The binder covers an acidic surface of a DUF5666 domain-containing protein from Cyanophyceae, where aspartates and glutamates line the strands and loops around an exposed tryptophan.

Target sequence: MCSADGQTQSSVDGQTQGSSAEQIQGSAITGTIERVWEDGFSINTGDRTIRVDTWGVCGDNTQQNVSVGDELTVGGEFDDGEFDASAITNANGDSVCSAASG

Starting minibinder, 77 residues: MEEIMARIAGMSPAELKAFVESAAMQGQAEAVLEALAELIKNAKKNPKISYKKVLKKYRFAQKIIKKMRKRGLLKNN

The predicted pose of the binder on its target:
């Protein structure tokens, strides 16, 4: 008579069923770098090219850590025609600008 | 004001983010932006101060505050 229904009872939740994307910010874009400057780059997603502001992640050191032709995934939010990066990850899953800046 | 400006000028992006978020939660977003505007004015008068770096901090702070308002973390006044 074990009714191990396997659901979590402590469900204070009422909305999250395991893969909600509601509470955080939340866009990620993946593509190939076309141009790089000191605090940003342009990334081609295959459909369009997006200008990314990387200052919050790389400071002024973007050119030392990102090269044209790199395939990167950028987490952040769009703001007024620009993507404001909060995290950058390469194809190996490593953070960009964290170890290389230090 | 000068103490606050000097502290902000030395902050990393991560330090600045935390500072701006805390101040905005306390209703002091305008005071932070005003301090950054003064840093910009000082940078224009003194070529030894990096105007571009201060401007980037200002824009970053504005973006943080804007996003906090959109998420309902601040009263929209």
């Amino acid at each position: 008579m074990c009714s191990a229904d396997g659901q979590t009872q402590s469900s204070v939740d009422g909305q999250t069923q395991g893969s909600s994307a509601e509470q955080i910010q939340g866009s990620a874009i993946t593509g190939t770098i076309e141009r790089v400057w000191e605090d940003g780059f342009s990334i081609n997603t295959g459909d369009r090219t997006i200008r990314v502001d990387t200052w919050g992640v790389c400071g002024d050191n973007t050119q030392q850590n990102v090269s044209v032709g790199d395939e990167l995934t950028v987490g952040g939010e769009f703001d007024d025609g620009e993507f404001d990066a909060s995290a950058i990850t390469n194809a190996n899953g490593d953070s960009v600008c964290s170890a290389a800046s230090g | 004001m000068e103490e606050i400006m000097a502290r902000i000028a030395g902050m990393s992006p991560a330090e600045l983010k935390a500072f701006v978020e805390s101040a905005a939660m306390q209703g002091q977003a305008e005071a932070v932006l005003e301090a950054l505007a003064e840093l910009i004015k000082n940078a224009k008068k003194n070529p030894k101060i990096s105007y571009k770096k201060v401007l980037k901090k200002y824009r970053f702070a504005q973006k943080i505050i804007k996003k906090m308002r959109k998420r309902g973390l601040l009263k929209n006044n």

All structures and binding outcomes here are computed predictions, not measurements.

At the start, binder P13 on helix 2 and F60 on helix 4 rest against target W55 and G56, and binder K56 and K57 also touch W55. Helix 4 supplies the salt bridges: K56 to target E38, D39 and D60, K63 to D53, E82 and D84, K66 to D79, K67 to D84, and R71 to E77. Every replacement is in the binder, and each candidate is built on and compared with the reference, the best design so far.

## Candidate 1

With A14Q+K52R, predicted binding stays about where it was. On helix 4, K52 only grazes target E38, whereas R52 forms salt bridges with E38, D39 and D60. However, binder K56 gives up E38 and D60 while gaining target D53, so the charges may mostly be trading partners. Q14 on helix 2 just brushes target G56 and V57. The starting design remains the reference.

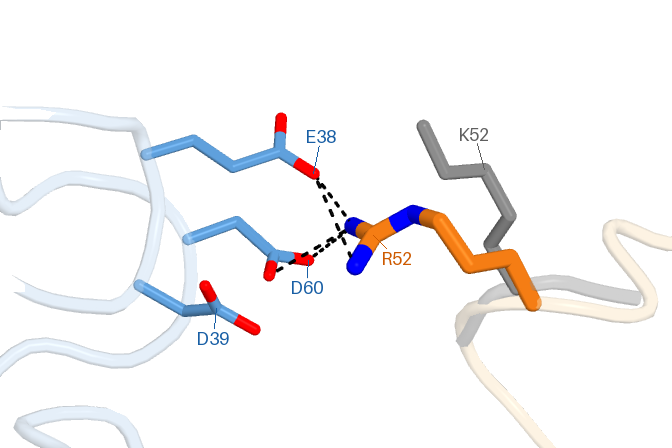
K52R beside target E38, D39 and D60, with the old side chain gray, the new one orange and target residues blue. Here and below, any dashes link polar atoms that lie close in one sampled model; the text counts only contacts that most of the models share.

## Candidate 2

What K67I+R71K does is reduce predicted binding. In the reference, K67 lies against target E77 and bridges to D84, while R71 lies against target Q25 and bridges to E77. The candidate has no reliable pose, so the loss of charge at 67 is only a plausible cause. The pair is dropped.

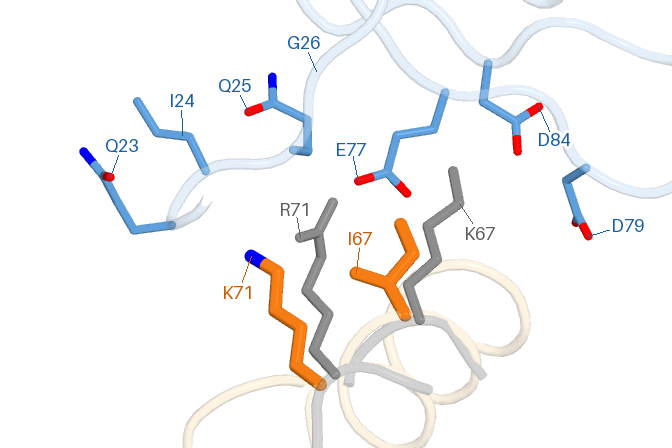
K67I and R71K laid onto the earlier pose, near target Q25, E77, D79 and D84.

## Candidate 3

Quick pass on A9L+K57M+R71K: it seems to help predicted binding. M57 on helix 4 touches target W55 as the lysine did, and an uncharged, flexible side chain may suit the indole ring better. K71 keeps the bridge to target E77 but loses Q25, and binder K67 no longer leans on E77. L9 on helix 1 makes no lasting contact. No single replacement can be credited, and all three enter the reference.

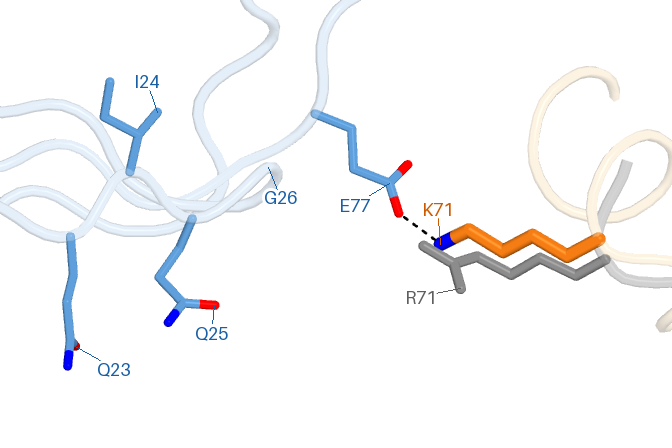
R71K near target Q25 and E77.

## Candidate 4

On this prediction, P13V+M57S+F60V+K63H would make binding much weaker. Binder P13, M57 and F60 normally surround target W55, and K63 bridges to target D53 and D84. Smaller side chains at 57 and 60 probably uncover the tryptophan, and histidine is mostly neutral, but the binder cannot be placed with confidence. The reference stands.

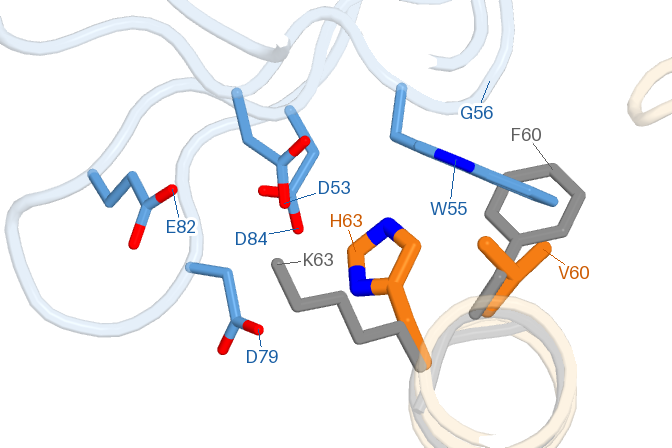
K63H and F60V laid onto the earlier pose, near target D53, W55, G56 and D84.

## Candidate 5

When it comes to P13Q+K52T+F60H+K63M, predicted binding gets far worse. Polar side chains replace the proline and phenylalanine against target W55 and G56. Neutral ones replace K52, paired with target E38, and K63, paired with target D53 and D84. No dependable pose emerges, and either kind of loss could be responsible. Nothing is kept.

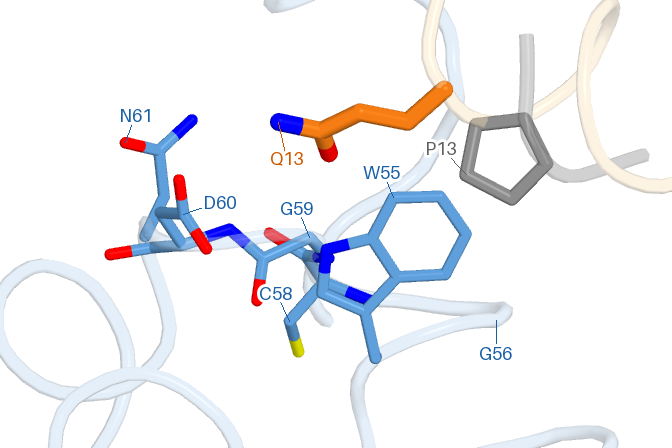
P13Q beside the target loop containing W55, G56 and D60.

## Candidate 6

What K17R+K66R does is boost predicted binding. On helix 2, K17 has no steady partner, while R17 just reaches target A85 and S86. On helix 4, R66 keeps the lysine's bridge to target D79 but not the one to D80. Arginine's longer reach may help, though these contacts do not clearly explain the gain. This becomes the reference.

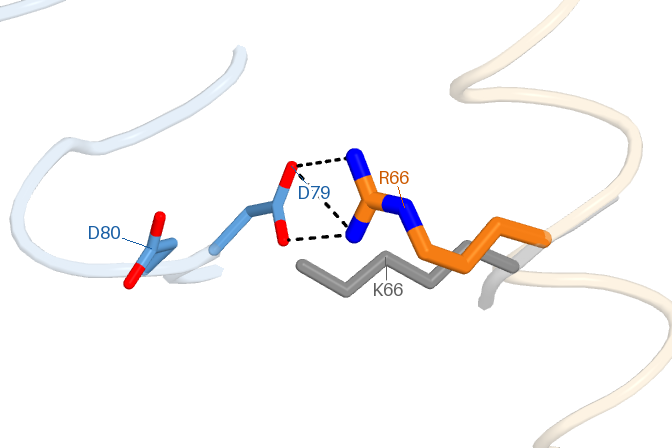
K66R near target D79 and D80.

## Candidate 7

Quick pass on M57A+R59L+K67A: it seems to hurt predicted binding badly. In the reference, these helix 4 residues all engage the target: M57 touches W55, R59 bridges to E82, and K67 lies along E77, D79 and D84, bridging to the last. The candidate has no trustworthy pose, plausibly because it sheds both nonpolar surface and positive charge. It is set aside.

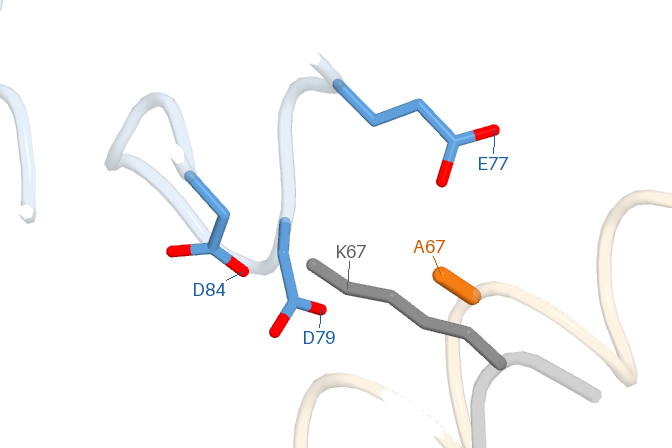
K67A near target E77, D79 and D84.

## Candidate 8

On this prediction, K63N+K71N would make binding much weaker. Binder K63 bridges to target D53, E82 and D84, and K71 to target E77. Asparagine is polar but short and neutral, and the binder's placement becomes uncertain, suggesting that polarity alone does not satisfy these acidic strands. Both lysines stay.

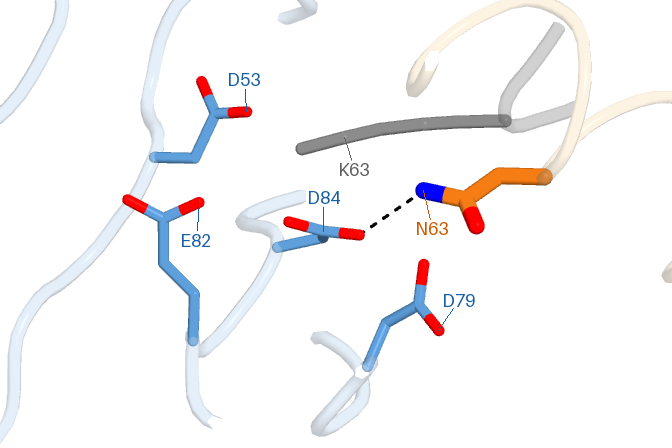
K63N near target D53, D79, E82 and D84.

## Candidate 9

With A61S+K67I, predicted binding gets worse. I67 still lies against target E77, D79 and D84 but cannot form the D84 salt bridge, and binder R59 loses its bridge to target E82. Binder R17 picks up a bridge to D84, a hydrogen bond to the target A85 backbone and contact with S86, apparently without making up the difference. Position 61 on helix 4 has no steady contact either way. The reference is unchanged.

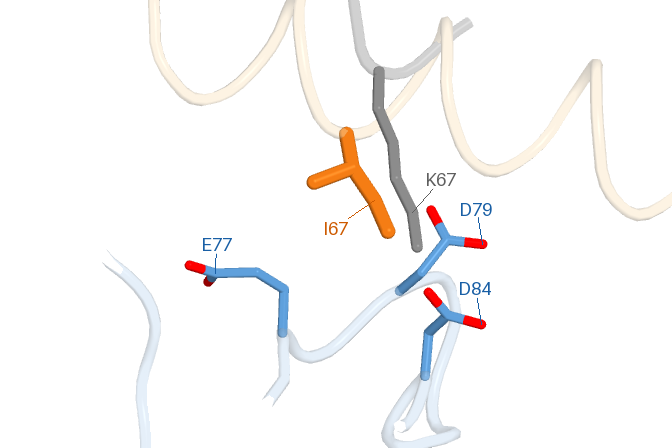
K67I beside target E77, D79 and D84.

## Candidate 10

What M57G+F60V does is sharply reduce predicted binding. Both original side chains rest on target W55, and F60 also covers G56. No charge changes, yet the pose becomes unreliable, which points to the value of nonpolar packing here. Glycine and valine are also poorer helix formers and may unsettle helix 4. Neither is kept.

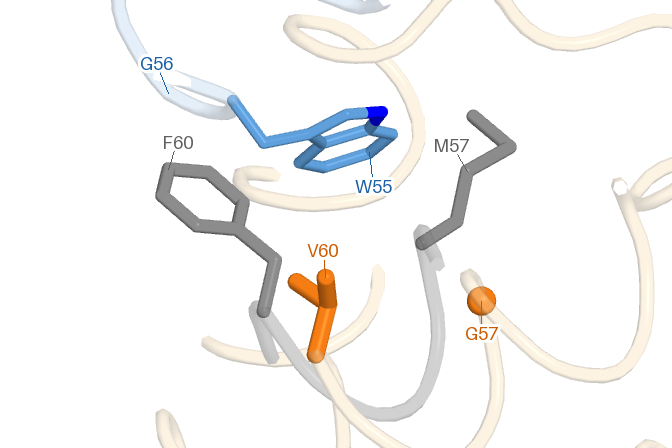
M57G and F60V beside target W55 and G56.

## Candidate 11

Quick pass on A6R+K67I: it seems to hurt predicted binding a great deal. I67 touches target E77 and D79 but loses D84 altogether, while position 6 on helix 1 has no steady contact before or after. A hydrocarbon among carboxylates is a likely liability, though the contacts do not fully explain why the drop exceeds that of candidate 9. The reference holds.

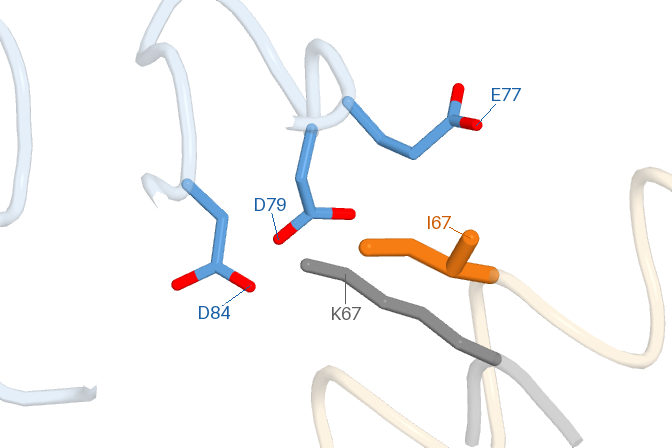
K67I with target E77, D79 and D84.

## Candidate 12

On this prediction, K52R+K70R would make binding stronger. R52 preserves the bridge to target E38. Farther along helix 4, R70 forms a bridge to target D79, where K70 had no steady partner. Arginine keeps the charge and offers more hydrogen bond donors, which may suit these carboxylates. Both replacements are carried forward.

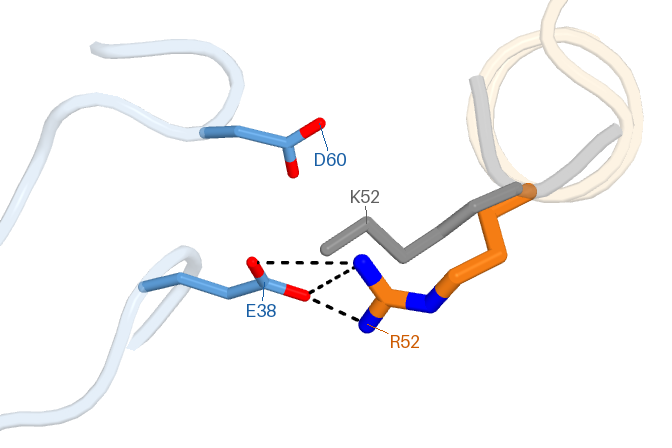
K52R near target E38 and D60.

## Candidate 13

When it comes to A6R+A14Q+A31L+L74A, predicted binding gets better. A14 only skims target G56, whereas Q14 hydrogen bonds to the backbone of target V57. Binder positions 6 on helix 1, 31 on helix 3 and 74 in a loop make no lasting contact, and R70 loses its bridge to target D79. The hydrogen bond may contribute, but A14Q is not isolated here and was also part of the neutral candidate 1. All four join the reference.

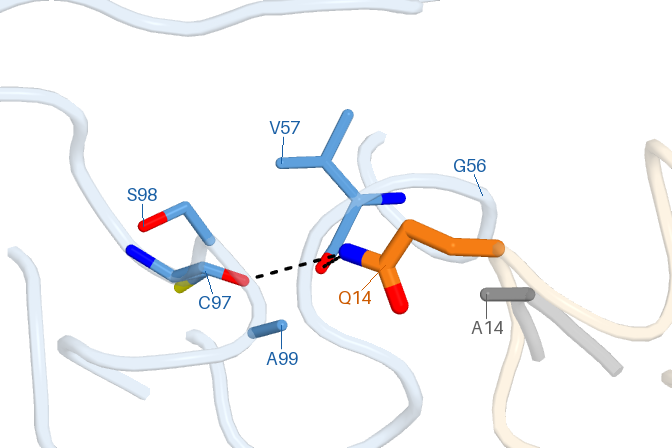
A14Q near target G56, V57, C97 and S98.

## Candidate 14

What Q26N+K67I does is greatly reduce predicted binding. K67 bridges to target E77 and D84 and touches D79, while I67 only rests against E77. Binder R70 regains D79 without rescuing the result, and position 26 on helix 2 has no steady contact in either form. The missing charge at 67 is again the likely cause. The candidate is dropped.

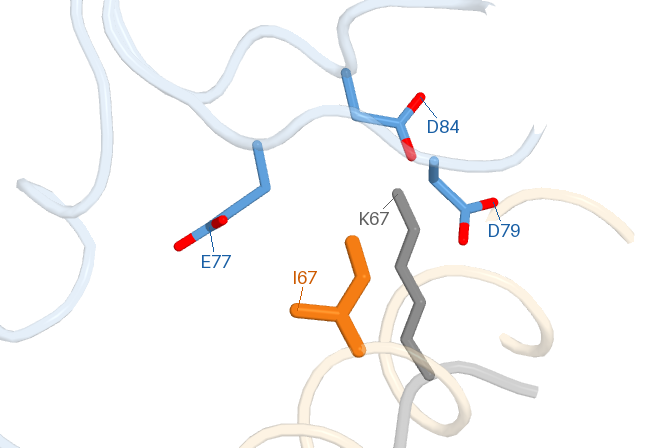
K67I near target E77, D79 and D84.

## Candidate 15

Quick pass on Q14N+K67A+K71E: it seems to hurt predicted binding severely. The shorter N14 loses the target V57 backbone and merely brushes G102. A67 and E71 lose the bridges to target E77 and D84, and the glutamate probably repels that patch. The binder shifts: its P13 meets target G59, R52 bridges to D39 and K53 touches W55, while its K56 loses the E38 bridge and its packing against W55 and D60. The reference stays.

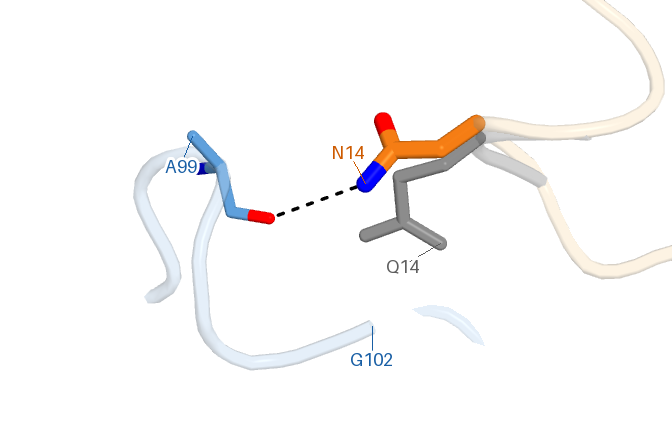
Q14N near target A99 and G102, with the old binder laid onto the new pose.

## Candidate 16

On this prediction, I4L+E15Q would leave binding about the same. Neither position 4 on helix 1 nor position 15 on helix 2 steadily contacts the target, before or after, which fits the result. The pair is not adopted.

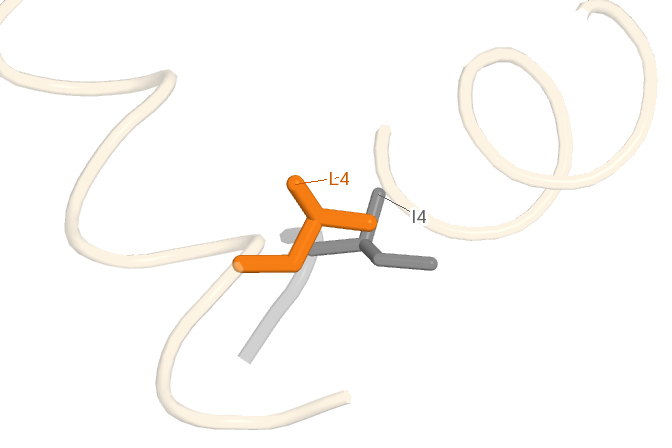
I4L, with no target residue close enough to draw.

## The final design

Candidate 13 is the best overall, with a confidently modelled interface and far better predicted binding than the start. It carries A6R+A9L+A14Q+K17R+A31L+K52R+K57M+K66R+K70R+R71K+L74A.

Final sequence: MEEIMRRILGMSPQELRAFVESAAMQGQAELVLEALAELIKNAKKNPKISYRKVLKMYRFAQKIIRKMRRKGLAKNN

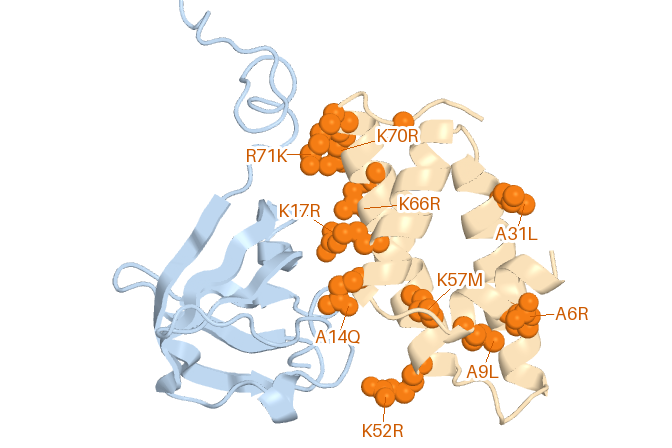
The final complex, with the target pale blue, the binder pale orange and side chains that differ from the start as orange spheres.

## What this target wants

The predictions favor a nonpolar cradle for target W55, formed by binder P13, L16, M57, F60 and the stem of K56. Helix 2 adds long hydrogen bond donors, with Q14 reaching the target backbone at V57 and R17 at A85.

They also favor long, positive side chains along helix 4. Binder R52 and K56 serve the target loops bearing E38, D39 and D60. Binder R59 and K63 serve target D53, E82 and D84, and binder R66, K67 and K71 serve target E77, D79 and D84. Exchanges between lysine and arginine appear in improved designs at 17, 52, 66, 70 and 71.

The changes to avoid are shrinking binder positions 57 and 60, neutralizing 63 or 67, and facing the acidic strands with another acid. Because replacements always come in groups, these lessons are inferences. The best supported concerns K67: every candidate that removes it is predicted to bind worse.